# Substitutions in a minibinder against a Streptomyces nitroreductase domain-containing protein

The target is a nitroreductase domain-containing protein from Streptomyces.

Target sequence: MPPEVLASLFATATAPVRSDLPPAPSGGRDSVWIAGVVRGVPGVPTGAYLYERGAHALVATRGVDAARAVLYAAKSPMLADECRTATASLVVCGDPRGGIVAYGDRWYRMLNIAAGTAVQRVALAAAAAGLDSHVHCDFDLTGIADALALPAPLTPLVLVTVGRAAPDRTDPQLPLRGTITSERDSD

Starting binder sequence: SLSPEEMAELVARVVKLIAAGDKERPIPVVQLGPMPDPAAFLARFREVLREYGIDPDRVRVTFLNSSN

Predicted starting complex, target first:
Amino acid sequence: MPPEVLASLFATATAPVRSDLPPAPSGGRDSVWIAGVVRGVPGVPTGAYLYERGAHALVATRGVDAARAVLYAAKSPMLADECRTATASLVVCGDPRGGIVAYGDRWYRMLNIAAGTAVQRVALAAAAAGLDSHVHCDFDLTGIADALALPAPLTPLVLVTVGRAAPDRTDPQLPLRGTITSERDSD
Amino acid sequence: SLSPEEMAELVARVVKLIAAGDKERPIPVVQLGPMPDPAAFLARFREVLREYGIDPDRVRVTFLNSSN
Repeated sequence: MPPEVLASLFATATAPVRSDLPPAPSGGRDSVWIAGVVRGVPGVPTGAYLYERGAHALVATRGVDAARAVLYAAKSPMLADECRTATASLVVCGDPRGGIVAYGDRWYRMLNIAAGTAVQRVALAAAAAGLDSHVHCDFDLTGIADALALPAPLTPLVLVTVGRAAPDRTDPQLPLRGTITSERDSD
Repeated sequence: SLSPEEMAELVARVVKLIAAGDKERPIPVVQLGPMPDPAAFLARFREVLREYGIDPDRVRVTFLNSSN
């Protein structure tokens, strides 16, 4: 993945959700944070990062061991495999209680709508770059938060794996998803 | 170019995230966008890291889209 594509994924995911709406009276917290594990991007050391939108910067939260820890926090073999092979395993985060005072019971629904919008933006930006992406909502929340060393009160909401371009769909034998065939690659 | 106040704000945002996280060795920071004055950013960044009790030599900054 080119580093400019990675930068666009983070910036697009965290862009304001409803720019034509007036600001919330209490400075509403419908903003979404994005964290994740990055590997195989030129100029970006492998590790776990949190995106600081105001500075347009990635700040490492853990070293290489975070990538392994994300695999252990995954609830399913499919998610663990996708996290192992993805260039970026992105986690949309927010504060489940950050807007309760201003919005009451509606806050959690508003936050999940904002997270869904962020995920859709990641998927669109990935597709525009010719990359596969997969969305996961069923994972170990505490395990992922610990693996990424997320600062409180940020909580994982949705995970999106972004990887290499999809395999050529002209192969008539099997489904068009990549398959892990062995521990040894061919020359 | 960035004003001194704008530079201080960018630096403070990054240092606050470093301070909130696990203070492992080393701490990569990747600047994704153009940085008009990388040397001024690094000088200010090192000053603020020391104010937070963080060894500046543990933090490594990469500028992926330098404008110099």

All structures and binding effects described here are computed predictions, not experimental measurements.

## Val30→Lys

Binder Val30, in the first strand, rests against target Val44 and forms a backbone hydrogen bond with target Leu58. With lysine here, the design is a far poorer predicted binder and cannot be placed reliably on the target. A long, charged side chain probably suits this nonpolar spot badly. The starting sequence remains the working design.

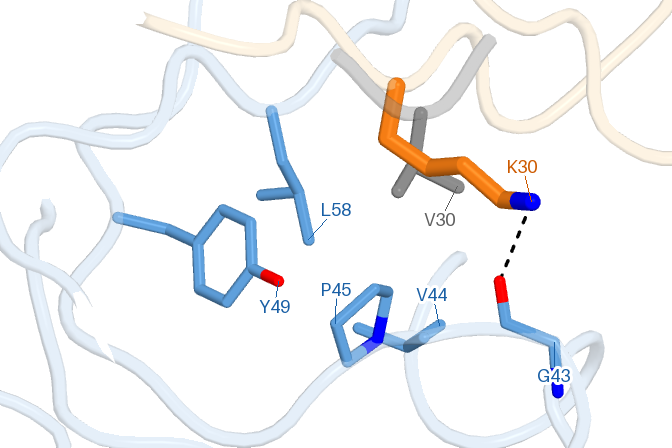
Val30→Lys near target Val44 and Leu58, with the old side chain gray, the new one orange and target residues blue. Throughout, dashed lines are the polar contacts of just the one model drawn; the text follows the consensus of the predictions, so the two can differ.

## Leu32→Trp

Binder Leu32, in the loop after that strand, nestles against target Ala7, Tyr51, His56 and Leu58 and pairs its backbone with His56. Tryptophan is predicted to impair binding. It keeps those contacts and reaches target Leu6 and Phe10, but the binder shifts, and its Leu17 leaves target Trp33, Leu50 and Glu52. The large ring may fit only at the expense of the first helix.

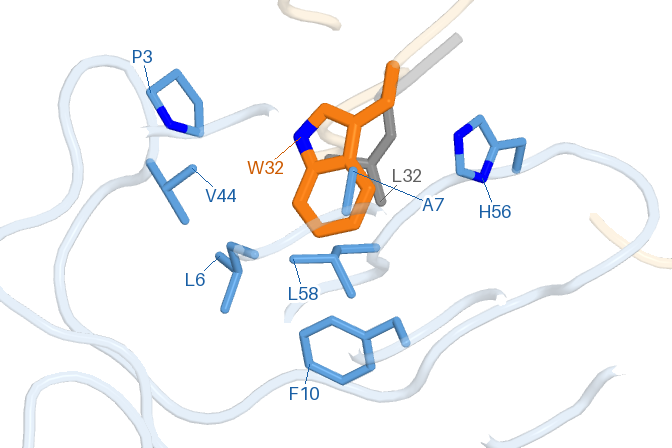
Leu32→Trp among target Leu6, Ala7, Phe10, His56 and Leu58.

## Leu32→Ile

Isoleucine moves the branch point of the same binder leucine, beside target Tyr51 and Leu58. Predicted binding is about unchanged, and leucine stays. Isoleucine holds all the old contacts except Leu58, while binder Arg25 and Gly33 gain hydrogen bonds to the backbones of target Thr61 and His56, respectively. The site seems to accept either shape of medium-sized hydrocarbon.

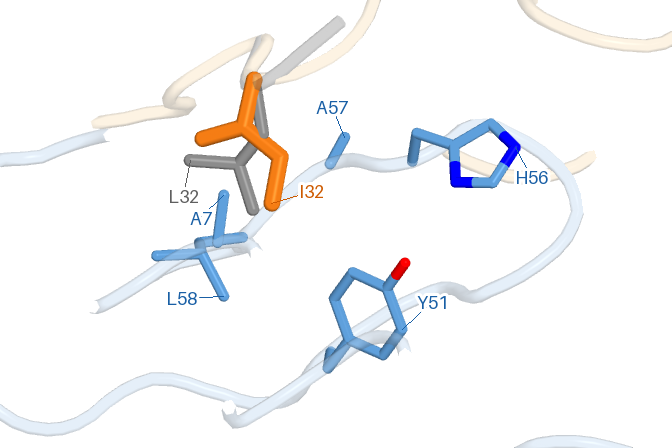
Leu32→Ile beside target Ala7, Tyr51, His56 and Leu58.

## Val30→Glu

This substitution puts a negative charge where binder Val30 meets target Val44. It is expected to reduce affinity sharply, and no dependable bound arrangement emerges. Since both charges fare badly, the likely problem is the cost of burying a long, charged group of either sign.

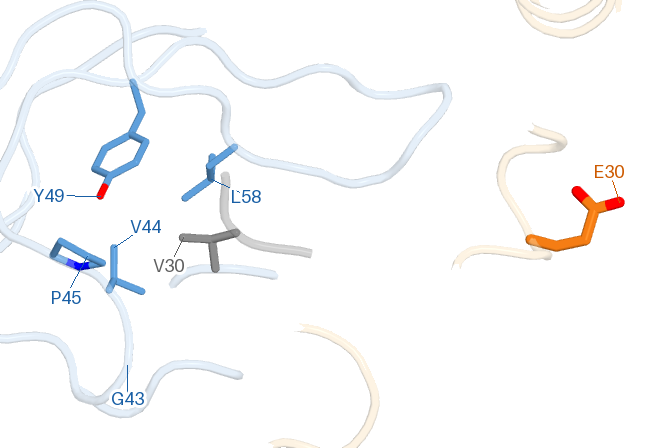
Val30→Glu laid onto the earlier design's pose, near target Val44, Pro45 and Leu58.

## Leu32→Asn

A small amide replaces binder Leu32 against target Ala7, Tyr51, His56 and Leu58. The design comes out behind in the prediction. The backbone bond survives, but asparagine lies against Ala7 alone, and the binder moves, drawing its Leu17 off target Trp33, Leu50 and Glu52. A short polar side chain probably leaves this hydrophobic patch poorly covered.

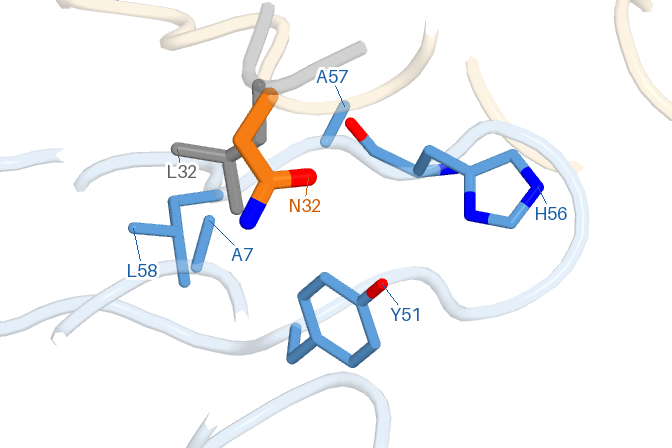
Leu32→Asn beside target Ala7, Tyr51, His56 and Leu58.

## Val30→Asn

Asparagine, neutral and close to valine in size, takes the place of binder Val30 next to target Val44. Predicted binding is greatly impaired. The backbone bond to target Leu58 persists and a hydrogen bond to the backbone of target Gly43 appears, but the Val44 contact goes. Polarity seems costly here even without charge.

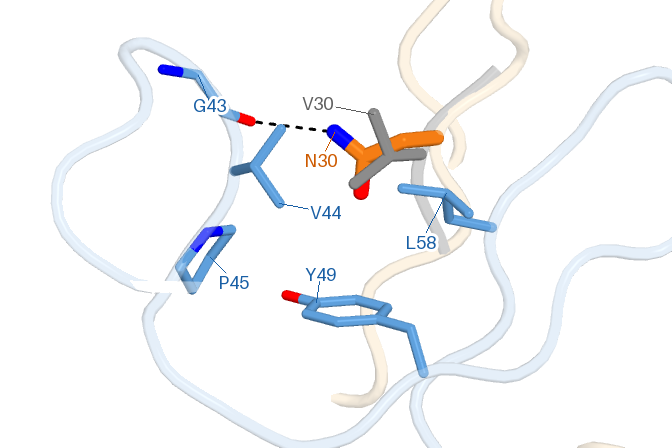
Val30→Asn near target Gly43, Val44 and Leu58.

## Gln31→Arg

Binder Gln31, in the first strand, hydrogen-bonds to the backbone of target Ala55. Arginine makes a better predicted binder and enters the working design. It preserves that bond and also lies against target His56. The gain plausibly comes from a longer side chain that covers more surface while still donating a hydrogen bond.

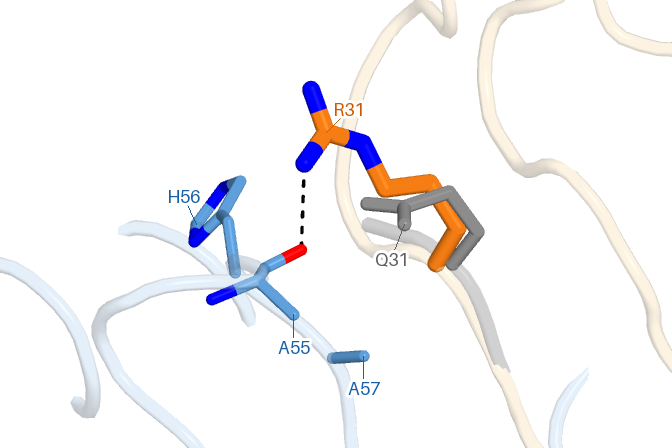
Gln31→Arg beside target Ala55, His56 and Ala57.

## Ile18→Val

Binder Ile18, in the first helix, only grazes target Val59. Shortening it to valine leaves the prediction level with the Arg31 working design, and the substitution is not kept. Valine has no lasting target contact. Binder Leu2, Glu6 and Leu10 gain contacts while Arg13 and Leu17 lose some, perhaps an even trade.

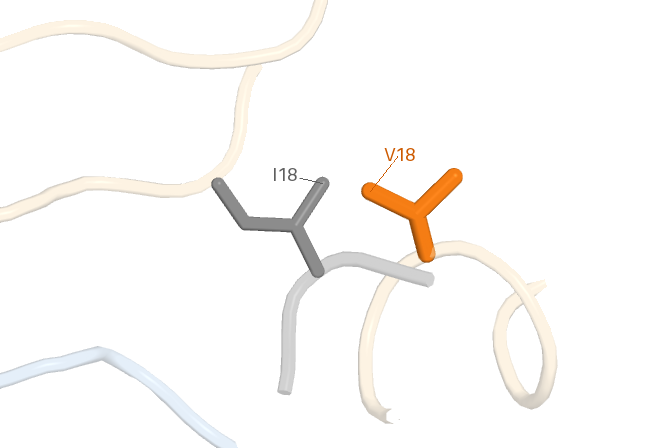
Ile18→Val with the old binder laid onto the new pose and no target residue near enough to draw.

## Met7→Lys

Binder Met7, also in the first helix, makes no persistent contact with the target. With lysine, the design falls far behind in the prediction. Lysine does not engage the target either, and binder Leu10 merely gains target Gly54, so the contacts do not explain the result. Methionine may help support the binder's own fold.

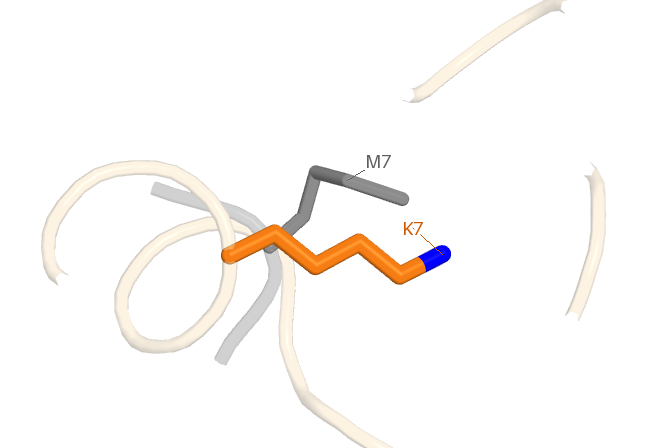
Met7→Lys, with no target residue near enough to draw.

## Ala20→Leu

Binder Ala20, farther along that helix, just brushes target Pro151. Leucine has little effect on expected affinity, so alanine stays. The larger side chain settles against Pro151, but binder Arg25 loses a salt bridge with target Asp65, which may cancel any benefit.

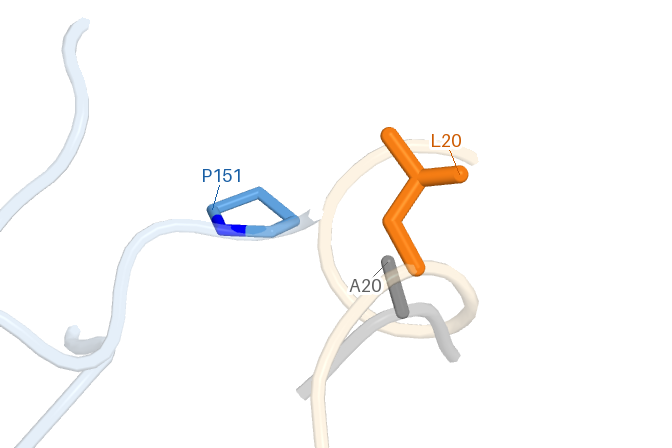
Ala20→Leu beside target Pro151.

## Thr62→Val

Binder Thr62, in the second strand, makes glancing contact with target Gly43. Valine, which swaps its hydroxyl for a methyl, comes out about even in the prediction and is not adopted. The binder shifts and its helix contacts rearrange, yet the Gly43 contact remains marginal, suggesting that the hydroxyl contributes little.

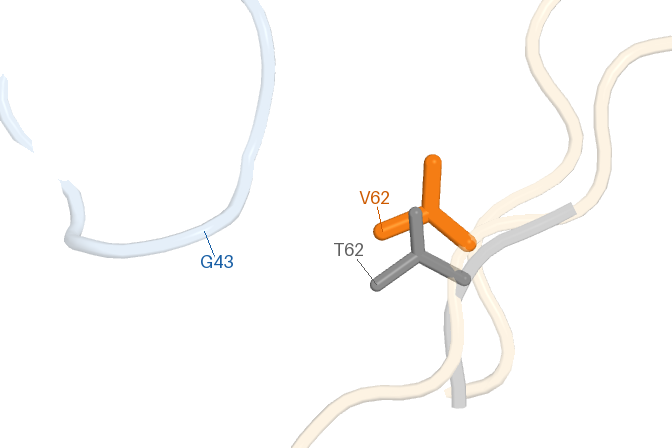
Thr62→Val beside target Gly43.

## Leu32→Gln

In the working design, binder Leu32 touches target Ala7, Phe10, Tyr51, His56 and Leu58. Glutamine is expected to reduce affinity. It adds a hydrogen bond to the Ala7 backbone but loses the Phe10 and Tyr51 rings. As with asparagine, an amide appears to be a poor replacement for hydrocarbon against this aromatic surface.

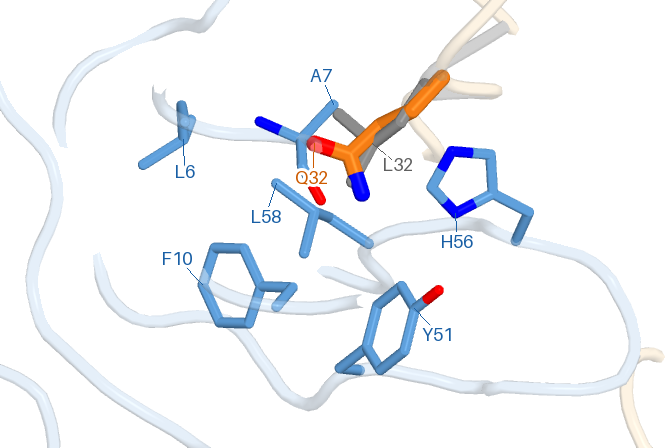
Leu32→Gln among target Ala7, Phe10, Tyr51, His56 and Leu58.

## Arg13→Asp

Binder Arg13, in the first helix, lies against target Glu52 and Gly54 and forms a salt bridge with Glu52. Reversing its charge gives a poorer predicted binder. Aspartate finds a new salt bridge with target Arg29 but sits close to the negative Glu52, while binder Leu17 loses target Leu50 and Glu52. Repulsion and lost packing probably outweigh the new pairing.

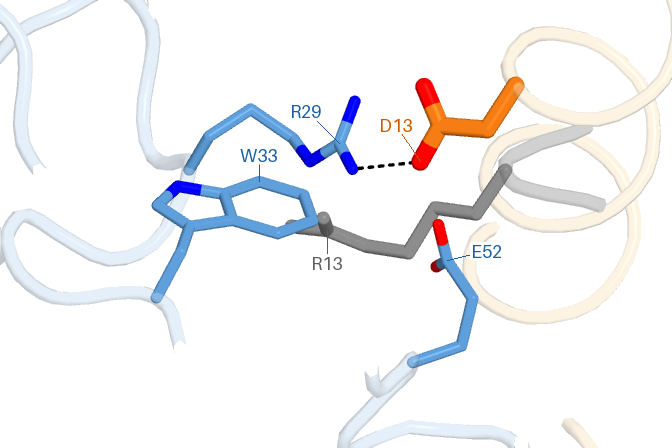
Arg13→Asp near target Arg29, Trp33 and Glu52, with the old binder laid onto the new pose.

## Val30→Trp

A large aromatic ring replaces binder Val30 against target Val44. The substitution is predicted to impair binding severely, and the binder's placement becomes uncertain. Hydrophobicity alone seems insufficient: the side chain probably must also be compact for the binder and target strands to pair.

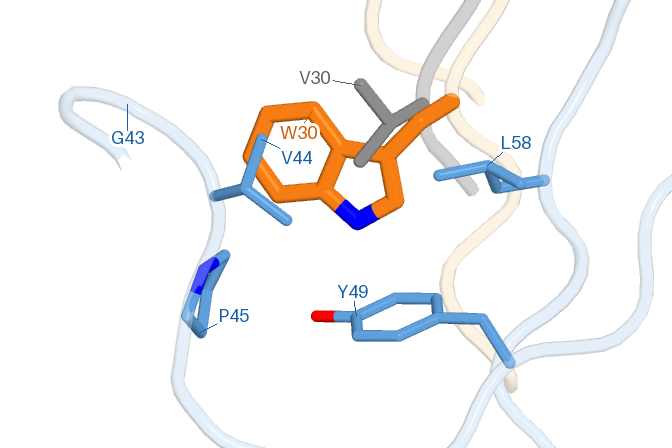
Val30→Trp near target Val44, Pro45, Tyr49 and Leu58.

## Pro28→Asp

Binder Pro28, in the first strand, rests on target Pro45 and Ala60 and shares a backbone hydrogen bond with Ala60. Aspartate is predicted to improve binding and joins Arg31 in the working design.

Only the backbone bond remains at this position, and the binder repositions. Its Leu2, Met7 and Leu10 gain target Gly54, Ala55 and Glu52, respectively, while its Leu10 leaves target Ala55 and its Arg13 gives up the Glu52 salt bridge. Since aspartate adds no contact of its own, the benefit may come from the new seating of the helix.

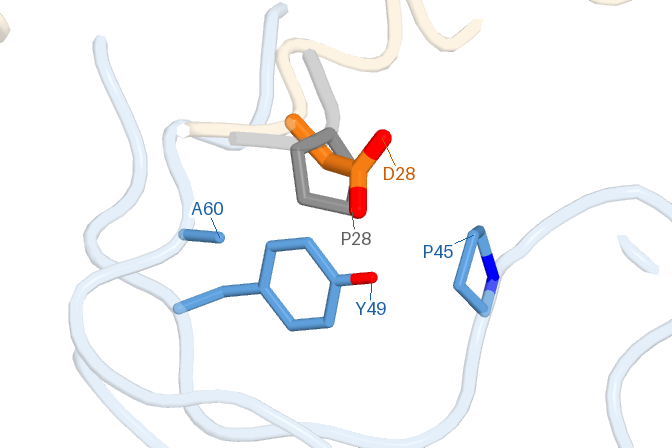
Pro28→Asp near target Pro45, Tyr49 and Ala60.

## Asp28→Tyr

Binder Asp28 meets the target only through its backbone bond with Ala60. Tyrosine puts the design far behind in the prediction. It keeps that bond and restores contact with target Pro45, but the binder moves again, its Leu2 and Leu10 leaving target Gly54 and its Met7 leaving target Ala55. The ring may disturb the seating that aspartate allows, so simply being rid of proline appears insufficient.

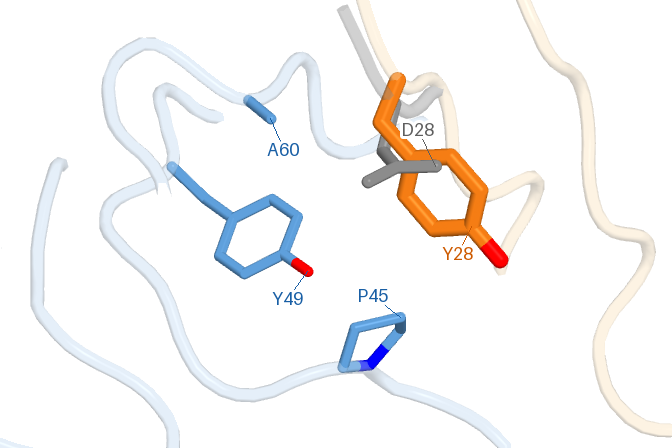
Asp28→Tyr near target Pro45, Tyr49 and Ala60.

## Val29→Tyr

Binder Val29, in the first strand, sits against target Val59. Tyrosine is expected to reduce affinity greatly. It touches target Ala57 as well as Val59, and binder Arg13 regains its salt bridge with target Glu52, but the shifted binder loses the same Gly54 and Ala55 contacts as with Asp28→Tyr. Again, bulk on the strand seems to displace the helix.

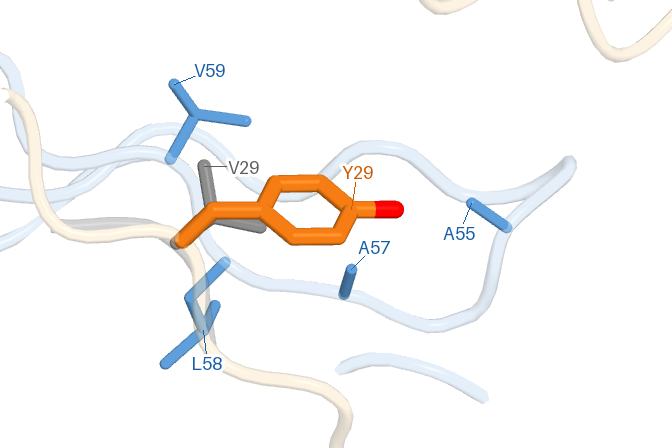
Val29→Tyr beside target Ala57 and Val59.

## Gln31→Arg/Pro28→Asp

The best design overall carries these two substitutions. It is a far better predicted binder than the starting design, and its interface is modelled with confidence.

Final binder sequence: SLSPEEMAELVARVVKLIAAGDKERPIDVVRLGPMPDPAAFLARFREVLREYGIDPDRVRVTFLNSSN

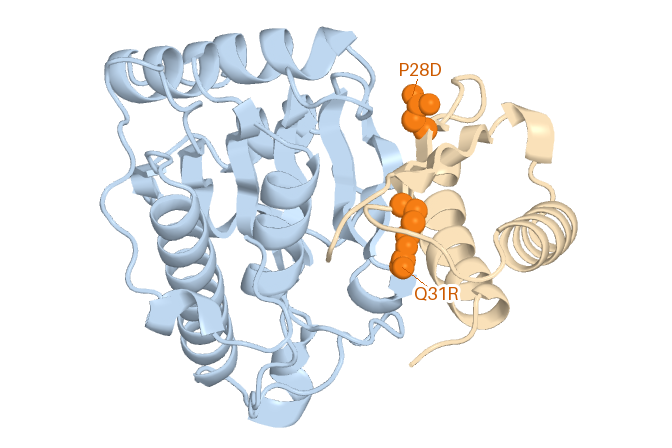
The final complex, with the target pale blue, the binder pale orange and the Gln31→Arg/Pro28→Asp side chains as orange spheres.

## What this target wants from a binder

The predictions favor a binder that pairs along the target's strand, with backbone hydrogen bonds from binder positions 28, 30 and 32 to target Ala60, Leu58 and His56. Among the binder side chains tried, they prefer aspartate at 28, compact valines at 29 and 30, and arginine at 31, which reaches target Ala55 and His56. Position 32 does best with leucine or isoleucine against target Ala7, Tyr51 and His56.

The first helix and the loop before it supply most of the remaining modelled interface. Binder Leu2, Met7 and Leu10 cover the region around target Gly54 and Ala55, Val14 and Ile18 meet target Val59, and Leu17 touches target Pro151. On the binder, methionine is favored over lysine at 7, and arginine over aspartate at 13, although the Arg13 salt bridge is absent from the final design.

The predictions disfavor charge, polarity or bulk at binder position 30, tyrosine at 28 or 29, and amides or tryptophan at 32. An added local contact is no guarantee of better predicted binding, so each substitution is best judged together with its effect on how the helix sits.